Side-chain swaps in a nanobody designed against a MutS-like domain protein

The target was the DNA mismatch repair protein MutS-like N-terminal domain-containing protein from Bacteroidota.

Target sequence: MKKNPINKEHYKSFRTIRNKYPGAVVLLKLAGDYTAFGDHAAIIHRLTGHCLSTLPGIGTICSFSFAETDSILHKLVKAGHKVALCEPLEKL

Starting nanobody, numbered sequentially along the chain: EVQLQASGGGLVQAGGSLRLSCAASGRTISSYNMAWFRQAPGKEREFVTAISAVGGYTSYTDSVKGRFTISRDNAKNTVYLEMNSLKPEDTAVYYCATAQAVIVDGGIDESDVDYWGQGTQVTVSS

Computed backbone of the complex, before any changes:
Amino acid sequence: MKKNPINKEHYKSFRTIRNKYPGAVVLLKLAGDYTAFGDHAAIIHRLTGHCLSTLPGIGTICSFSFAETDSILHKLVKAGHKVALCEPLEKL
Amino acid sequence: EVQLQASGGGLVQAGGSLRLSCAASGRTISSYNMAWFRQAPGKEREFVTAISAVGGYTSYTDSVKGRFTISRDNAKNTVYLEMNSLKPEDTAVYYCATAQAVIVDGGIDESDVDYWGQGTQVTVSS
């Protein structure tokens, strides 16, 4: 069973943050997980082996629990990536 | 809604230390990224440091690395900025804030701030 559903507003948040911080792998906090999208998800899969999923209308994602964050951050930083730890953007 | 009250500023000689506190009310901060910004006279407000909600990962602007330490105490709903080896260039109004992002080894833009606290003045004399 999936945790919280990932939707197009979450994908829009990813694109906005990616455009603002183009040198960073974007990790979006969604409930008890971080989620990476698109080519950022592929980077995490390549470096860590975490599984990819594909969502209709959104594309490739990779999600992992908060408990896994230290290991994944270490691998991303060791590979030379900056990392953005993000909330979804709020509308107002 | 959420109110952030920064305190602990003052006048200090170069080389000295101060600890700023940012007490939150209205909402718990345990699930939010928190940041400090500062604004020196005649300059735009700039990023200083941030701490993530998940895991307590920190980021510092280059000019303060090794001298400043951000921390949080979720039980007291408070964020701290410990400032050591202060320089006249650190003179500014310091603002705490809630942030939508923490960039590990980088800074964030003001547009990623949701709520600003009232500032506290830090003045470092030579």

All structures and effects on binding were computed, and none was measured in an experiment.

The first variant changed binder tyrosine 57 to asparagine in CDR2. The tyrosine lay against target Thr69, Asp70, Leu73 and Leu85 and hydrogen-bonded to both the side chain and backbone of Asp70. In the prediction, the swap seemed to hurt binding. Asparagine kept only the Leu85 contact, probably because it was too short to reach the target helix, and the starting design remained the reference.

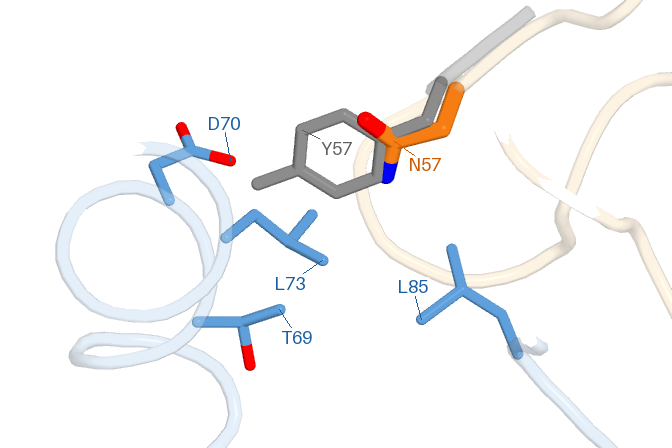
Tyrosine 57 to asparagine beside target Thr69, Asp70, Leu73 and Leu85, with the old side chain gray, the new one orange and target residues blue. The close-ups each come from a single predicted structure, whose polar contacts are dashed; some don't hold up in repeat predictions, and the text doesn't count them.

In CDR3, binder aspartate 105 to threonine replaced a residue that only grazed target Val77 and Lys82. With this swap, the binder was predicted to bind worse. Threonine settled against Val77, but binder Ile108 lost contact with target Tyr21. The branched side chain may have shifted the loop at a cost greater than the local gain.

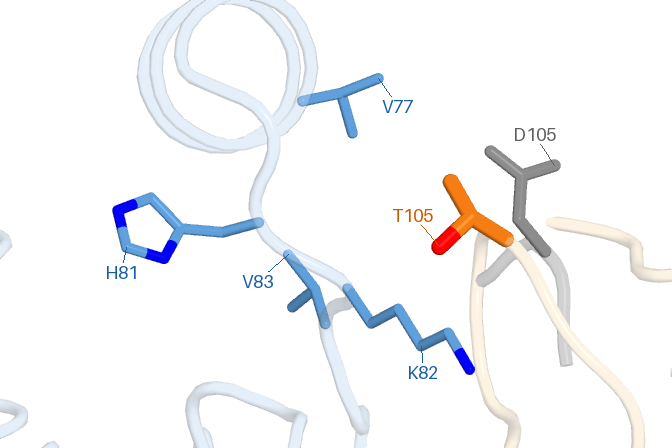
Aspartate 105 to threonine, with target Val77, His81, Lys82 and Val83.

Binder serine 31 to glutamate altered a CDR1 residue whose backbone hydrogen-bonded to target Lys29. According to the structural model, binding was essentially unaffected, and the swap was not kept. Glutamate preserved the backbone bond and added a salt bridge to Lys29, whose benefit may have been offset by the cost of taking both charges out of water.

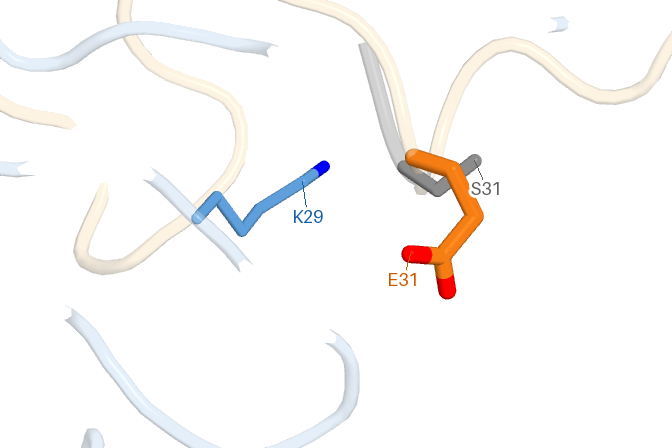
Serine 31 to glutamate, with target Lys29.

Binder valine 104 to glycine removed a CDR3 side chain that touched target Val83 and Leu85, at a position that also paired backbone to backbone with Val83. The variant was a predicted hit comparable to the reference, which stayed in place. The backbone bond survived. Binder Tyr57 gained contacts with target Val83 while giving up Thr69 and the Asp70 backbone, binder Val54 picked up Thr69, and binder Asn33 lost its bond to target Leu85. This rearrangement may have compensated for the missing side chain.

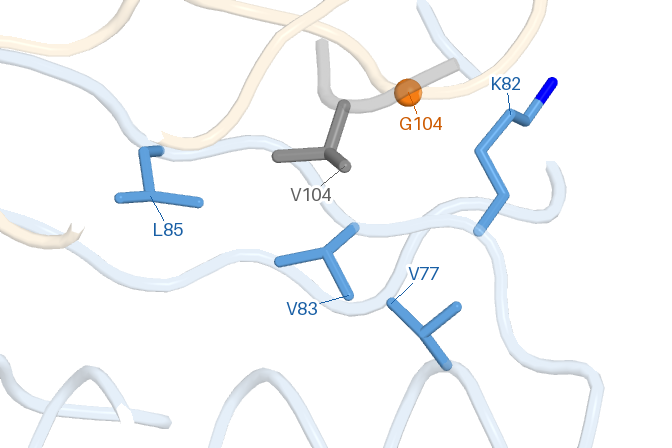
Valine 104 to glycine, with target Val77, Lys82, Val83 and Leu85.

Binder valine 102 to proline altered a CDR3 residue that shared a backbone hydrogen bond with target Leu85. Predicted affinity was severely compromised, and the variant could not be placed reliably on the target. Proline lacks an amide hydrogen and restricts the backbone, so it probably broke the pairing between CDR3 and the target strand.

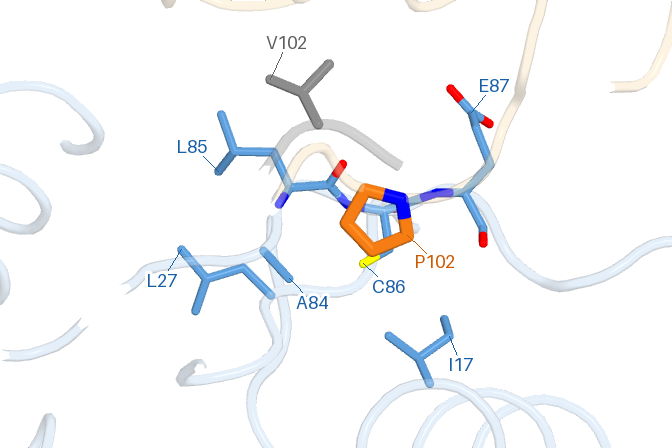
Valine 102 to proline laid onto the earlier design's pose, with target residues including Ala84, Leu85, Cys86 and Glu87.

Binder aspartate 114 to arginine reversed the charge of a CDR3 residue that brushed target Glu90. The swap seemed to make little difference to predicted binding and was set aside. Arginine formed salt bridges with target Glu87 and Glu90, while binder Ile108 lost target Tyr21. The gain and loss may have cancelled, or ion pairs on this target loop may have been worth little.

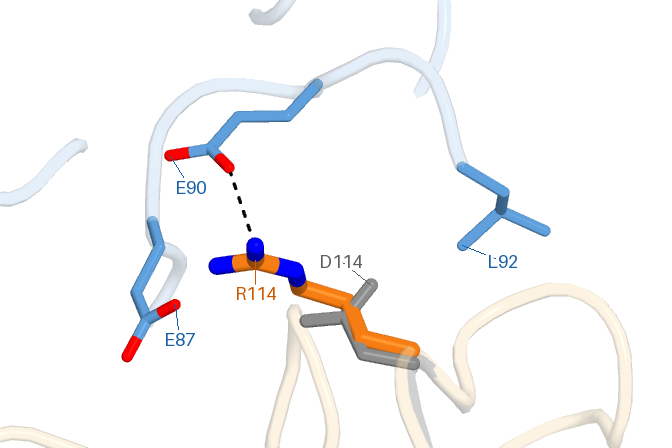
Aspartate 114 to arginine, with target Glu87, Glu90 and Leu92.

In CDR1, binder asparagine 33 to glycine removed a side chain that hydrogen-bonded to the backbone of target Leu85. The resulting binder was expected to bind less well. Glycine made only a faint contact with target Glu87, binder Tyr57 lost part of its hold on target Asp70, and binder Ile108 left target Tyr21. The asparagine therefore appeared to help seat the neighbouring loops as well.

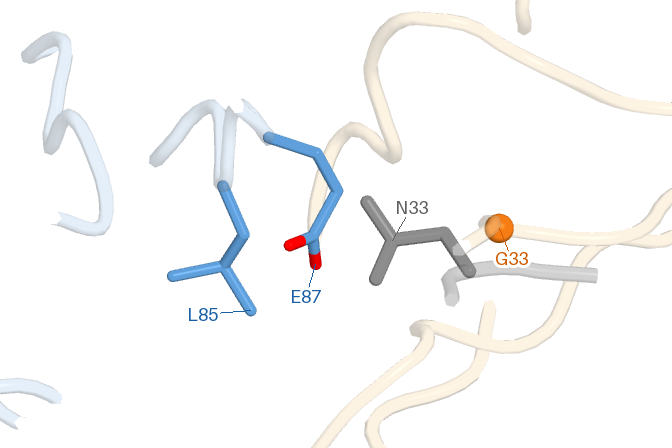
Asparagine 33 to glycine, with target Leu85 and Glu87.

Binder tyrosine 57 to aspartate again replaced the ring that spanned target Thr69, Asp70, Leu73 and Leu85. According to the model, the swap greatly decreased binding, and no dependable arrangement of the complex emerged. Aspartate is about as short as asparagine, and its negative charge near Asp70 and the leucines was the likely additional penalty.

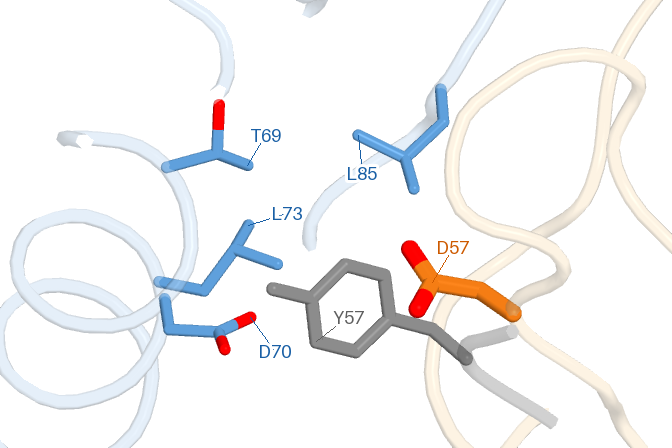
Tyrosine 57 to aspartate, with target Thr69, Asp70, Leu73 and Leu85.

Binder valine 104 to glutamate put an acid where the valine had rested on target Val83 and Leu85. This variant was a far weaker predicted hit than the reference, and its position on the target was uncertain. Since glycine had been tolerated, the likely cause was a charge forced into a hydrophobic patch, more than the loss of valine.

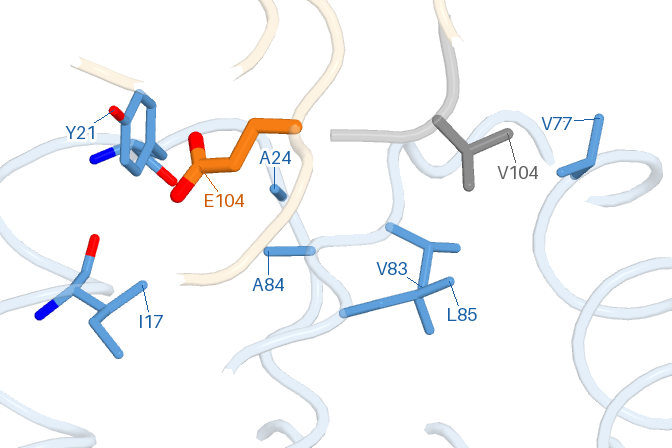
Valine 104 to glutamate laid onto the earlier design's pose, with target residues including Val77, Val83, Ala84 and Leu85.

Binder serine 111 to alanine removed a CDR3 hydroxyl that hydrogen-bonded to target Lys20. Predicted affinity fell. Alanine made no stable contact, and binder Val104 and Asp112 lost their packing against target Leu85 and Tyr21, respectively. A polar group here may have helped to hold the loop in position.

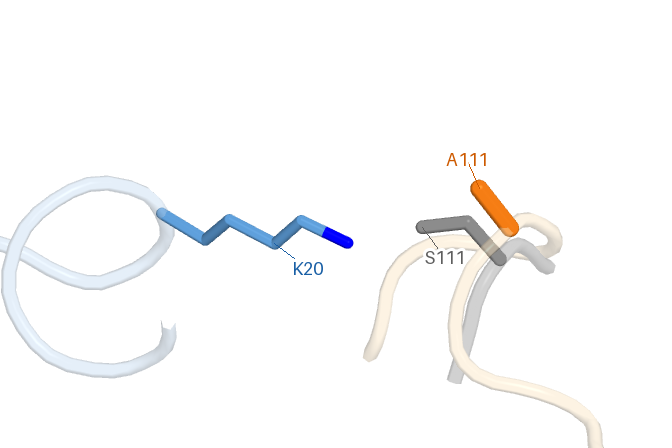
Serine 111 to alanine, with target Lys20.

Binder tyrosine 57 to arginine offered a long, positive side chain in place of the ring that touched target Thr69, Asp70, Leu73 and Leu85. The swap appeared to harm predicted binding. Arginine formed a salt bridge with Asp70 and touched Leu73, but missed Thr69 and Leu85. Despite small gains elsewhere, binder Ile108, Asp109 and Ser111 also lost contacts with target Tyr21 or Lys20. The ion pair apparently could not replace the broad fit of the ring.

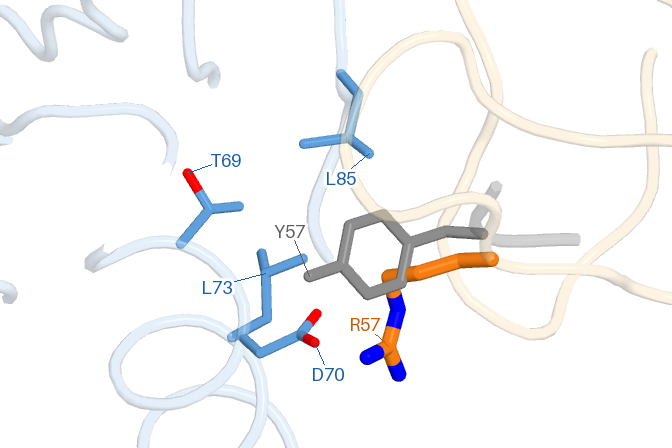
Tyrosine 57 to arginine, with target Thr69, Asp70, Leu73 and Leu85.

Binder glycine 107 to serine added a side chain at a CDR3 position in only marginal contact with target Tyr21. With it, the binder was predicted to bind better, and this variant became the reference. Serine was just as peripheral, but binder Asp109 gained a salt bridge with target Lys20. The effect was probably indirect, with a less flexible residue favoring a loop shape that brought those charges together.

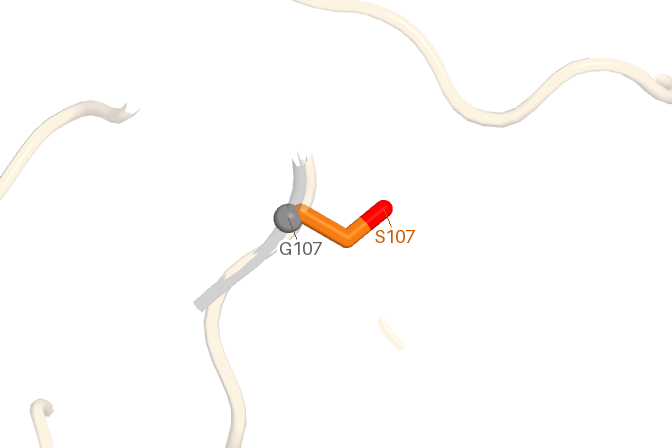
Glycine 107 to serine, with no target residue close enough to be drawn.

On that background, binder valine 104 to isoleucine enlarged a residue that now touched target Leu73, Val83 and Leu85. According to the model, the swap increased binding, and it joined Ser107 in the reference. Isoleucine kept the Val83 backbone bond and the packing against Val83 and Leu85, though not Leu73, and binder Asp114 no longer sat near the like charge of target Glu90. Relief of that repulsion or a snugger hydrophobic fit may have helped, but the contacts did not settle the cause.

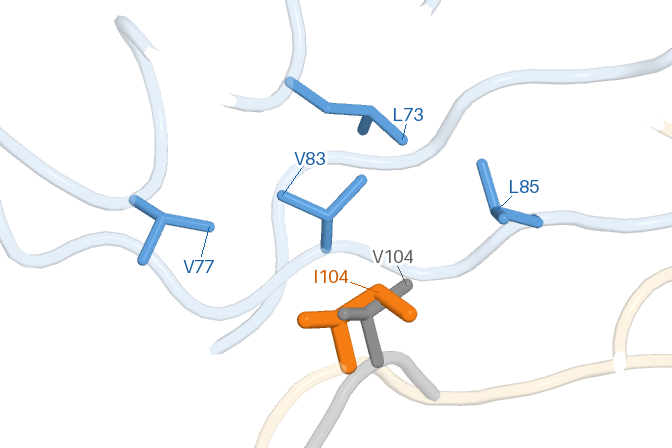
Valine 104 to isoleucine, with target Leu73, Val77, Val83 and Leu85.

Binder isoleucine 29 to leucine changed a CDR1 residue with no lasting target contact. The variant was predicted to be about as good a hit as the reference and was not adopted. Leucine also stayed clear of the target, as might be expected of a conservative swap outside the interface.

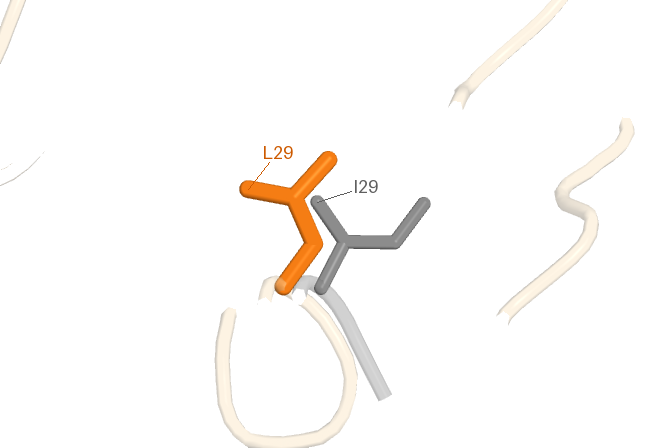
Isoleucine 29 to leucine, with no target residue near enough to be shown.

Binder tyrosine 57 to arginine was then tested on the reference carrying Ser107 and Ile104, where the tyrosine retained its contacts with target Thr69, Asp70, Leu73 and Leu85. Predicted affinity was compromised. This time arginine touched Thr69, Leu73 and Leu85 as well as forming the Asp70 salt bridge, but it lacked the hydrogen bond to the Asp70 backbone. Reaching the same residues thus seemed insufficient without the rigid ring and its hydroxyl.

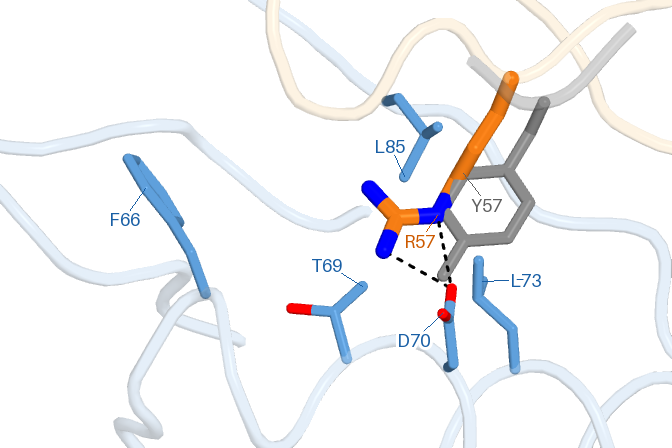
Tyrosine 57 to arginine, with target Phe66, Thr69, Asp70, Leu73 and Leu85.

Binder serine 107 to isoleucine placed a bulky group where serine scarcely reached target Tyr21. The swap seemed not to matter for predicted binding, and serine was retained. Isoleucine came no closer to a firm contact, which suggested that the earlier gain came from replacing glycine and did not require a hydroxyl.

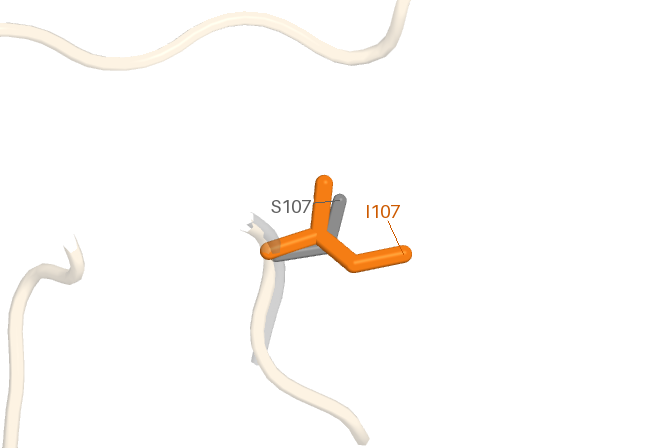
Serine 107 to isoleucine, with no target residue within drawing distance.

Binder aspartate 105 to glycine removed the side chain that skimmed target Val77 and Lys82. The binder was then expected to bind better, and the swap was carried into the reference. Glycine kept only a slight contact with Lys82, so no new interaction explained the gain. Together with the threonine result on the starting design, this suggested that the loop benefited from space or backbone freedom here.

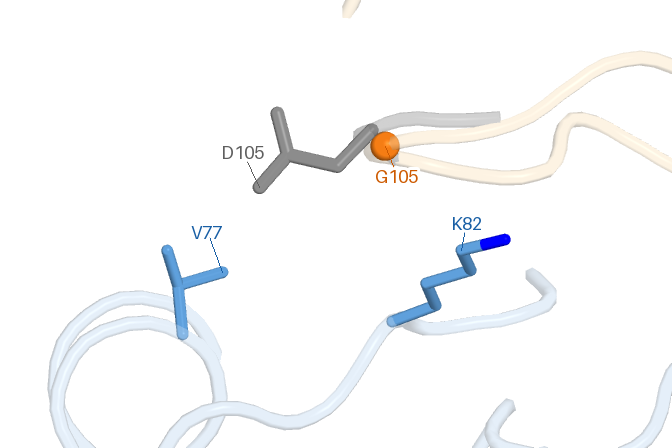
Aspartate 105 to glycine, with target Val77 and Lys82.

Binder alanine 99 to glycine altered a residue at the base of CDR3 that had no persistent target contact. According to the model, the swap decreased binding. Glycine made no contact either, and binder Ile103 and Asp112 even gained packing against target Lys82 and Lys20, respectively. The contacts did not account for the decline, although the methyl group may have braced the loop.

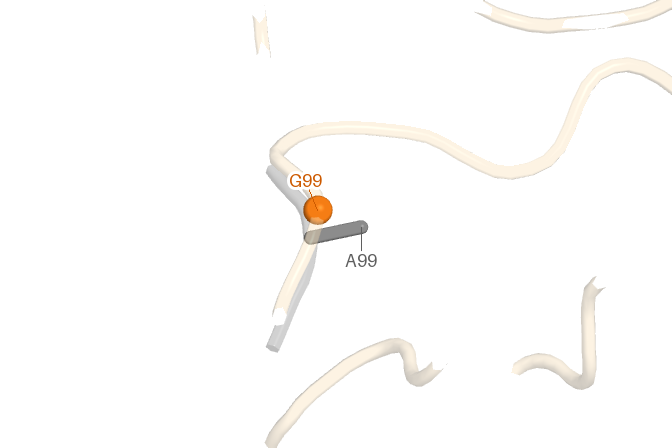
Alanine 99 to glycine, with no target residue close enough to appear.

Binder serine 111 to asparagine exchanged the hydroxyl bonded to target Lys20 for an amide. The variant was a predicted hit on a par with the reference and did not replace it. Asparagine made no stable target contact, while binder Asp112 gained packing against Lys20. Alanine had also lost the bond and had fared worse, though on the starting design, so polarity may have mattered more than the bond itself.

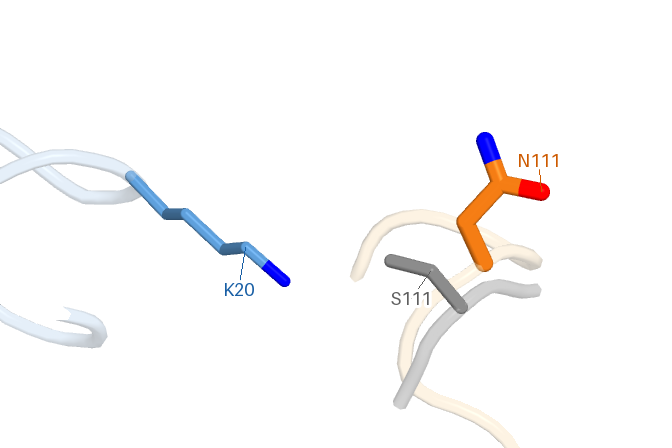
Serine 111 to asparagine, with target Lys20.

The best design overall combined glycine 107 to serine, valine 104 to isoleucine and aspartate 105 to glycine, all in the binder's CDR3. It was predicted to bind far better than the starting design, and its interface was modelled with confidence.

Final sequence: EVQLQASGGGLVQAGGSLRLSCAASGRTISSYNMAWFRQAPGKEREFVTAISAVGGYTSYTDSVKGRFTISRDNAKNTVYLEMNSLKPEDTAVYYCATAQAVIIGGSIDESDVDYWGQGTQVTVSS

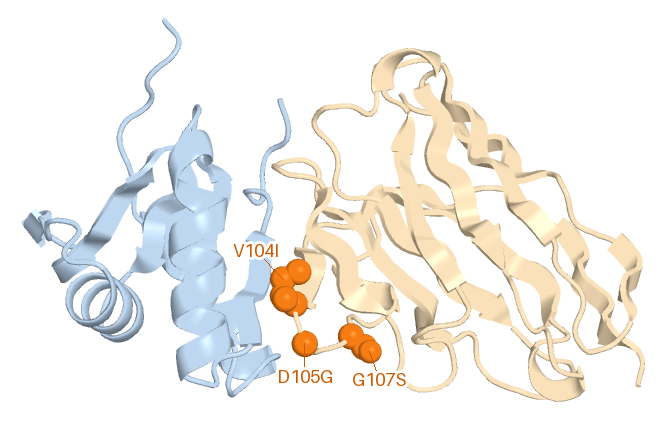
The whole final complex, with the target pale blue, the binder pale orange and the side chains that differ from the start as orange spheres.

Taken together, the predictions favored a binder whose CDR3 ran along the target strand, with backbone bonds from binder Gln100, Val102 and Ile104 to target Glu87, Leu85 and Val83, supported by binder Asn33. They favored isoleucine at binder position 104 against target Val83 and Leu85, and tyrosine at binder position 57 across target Thr69, Asp70, Leu73 and Leu85. Around target Lys20 and Tyr21, the best design used hydrophobic Ile103 and Ile108, acidic Asp109 and Asp112, and a polar residue at 111. The binder's loop shape also appeared to count, with glycine preferred at 105, serine or isoleucine at 107 and alanine at 99.

The predictions argued most strongly against proline at binder position 102 and an acid at 57 or 104. They also disfavored asparagine or arginine at 57, glycine at 33 or 99, threonine at 105 and alanine at 111. Extra salt bridges from binder positions 31 and 114 brought no predicted advantage.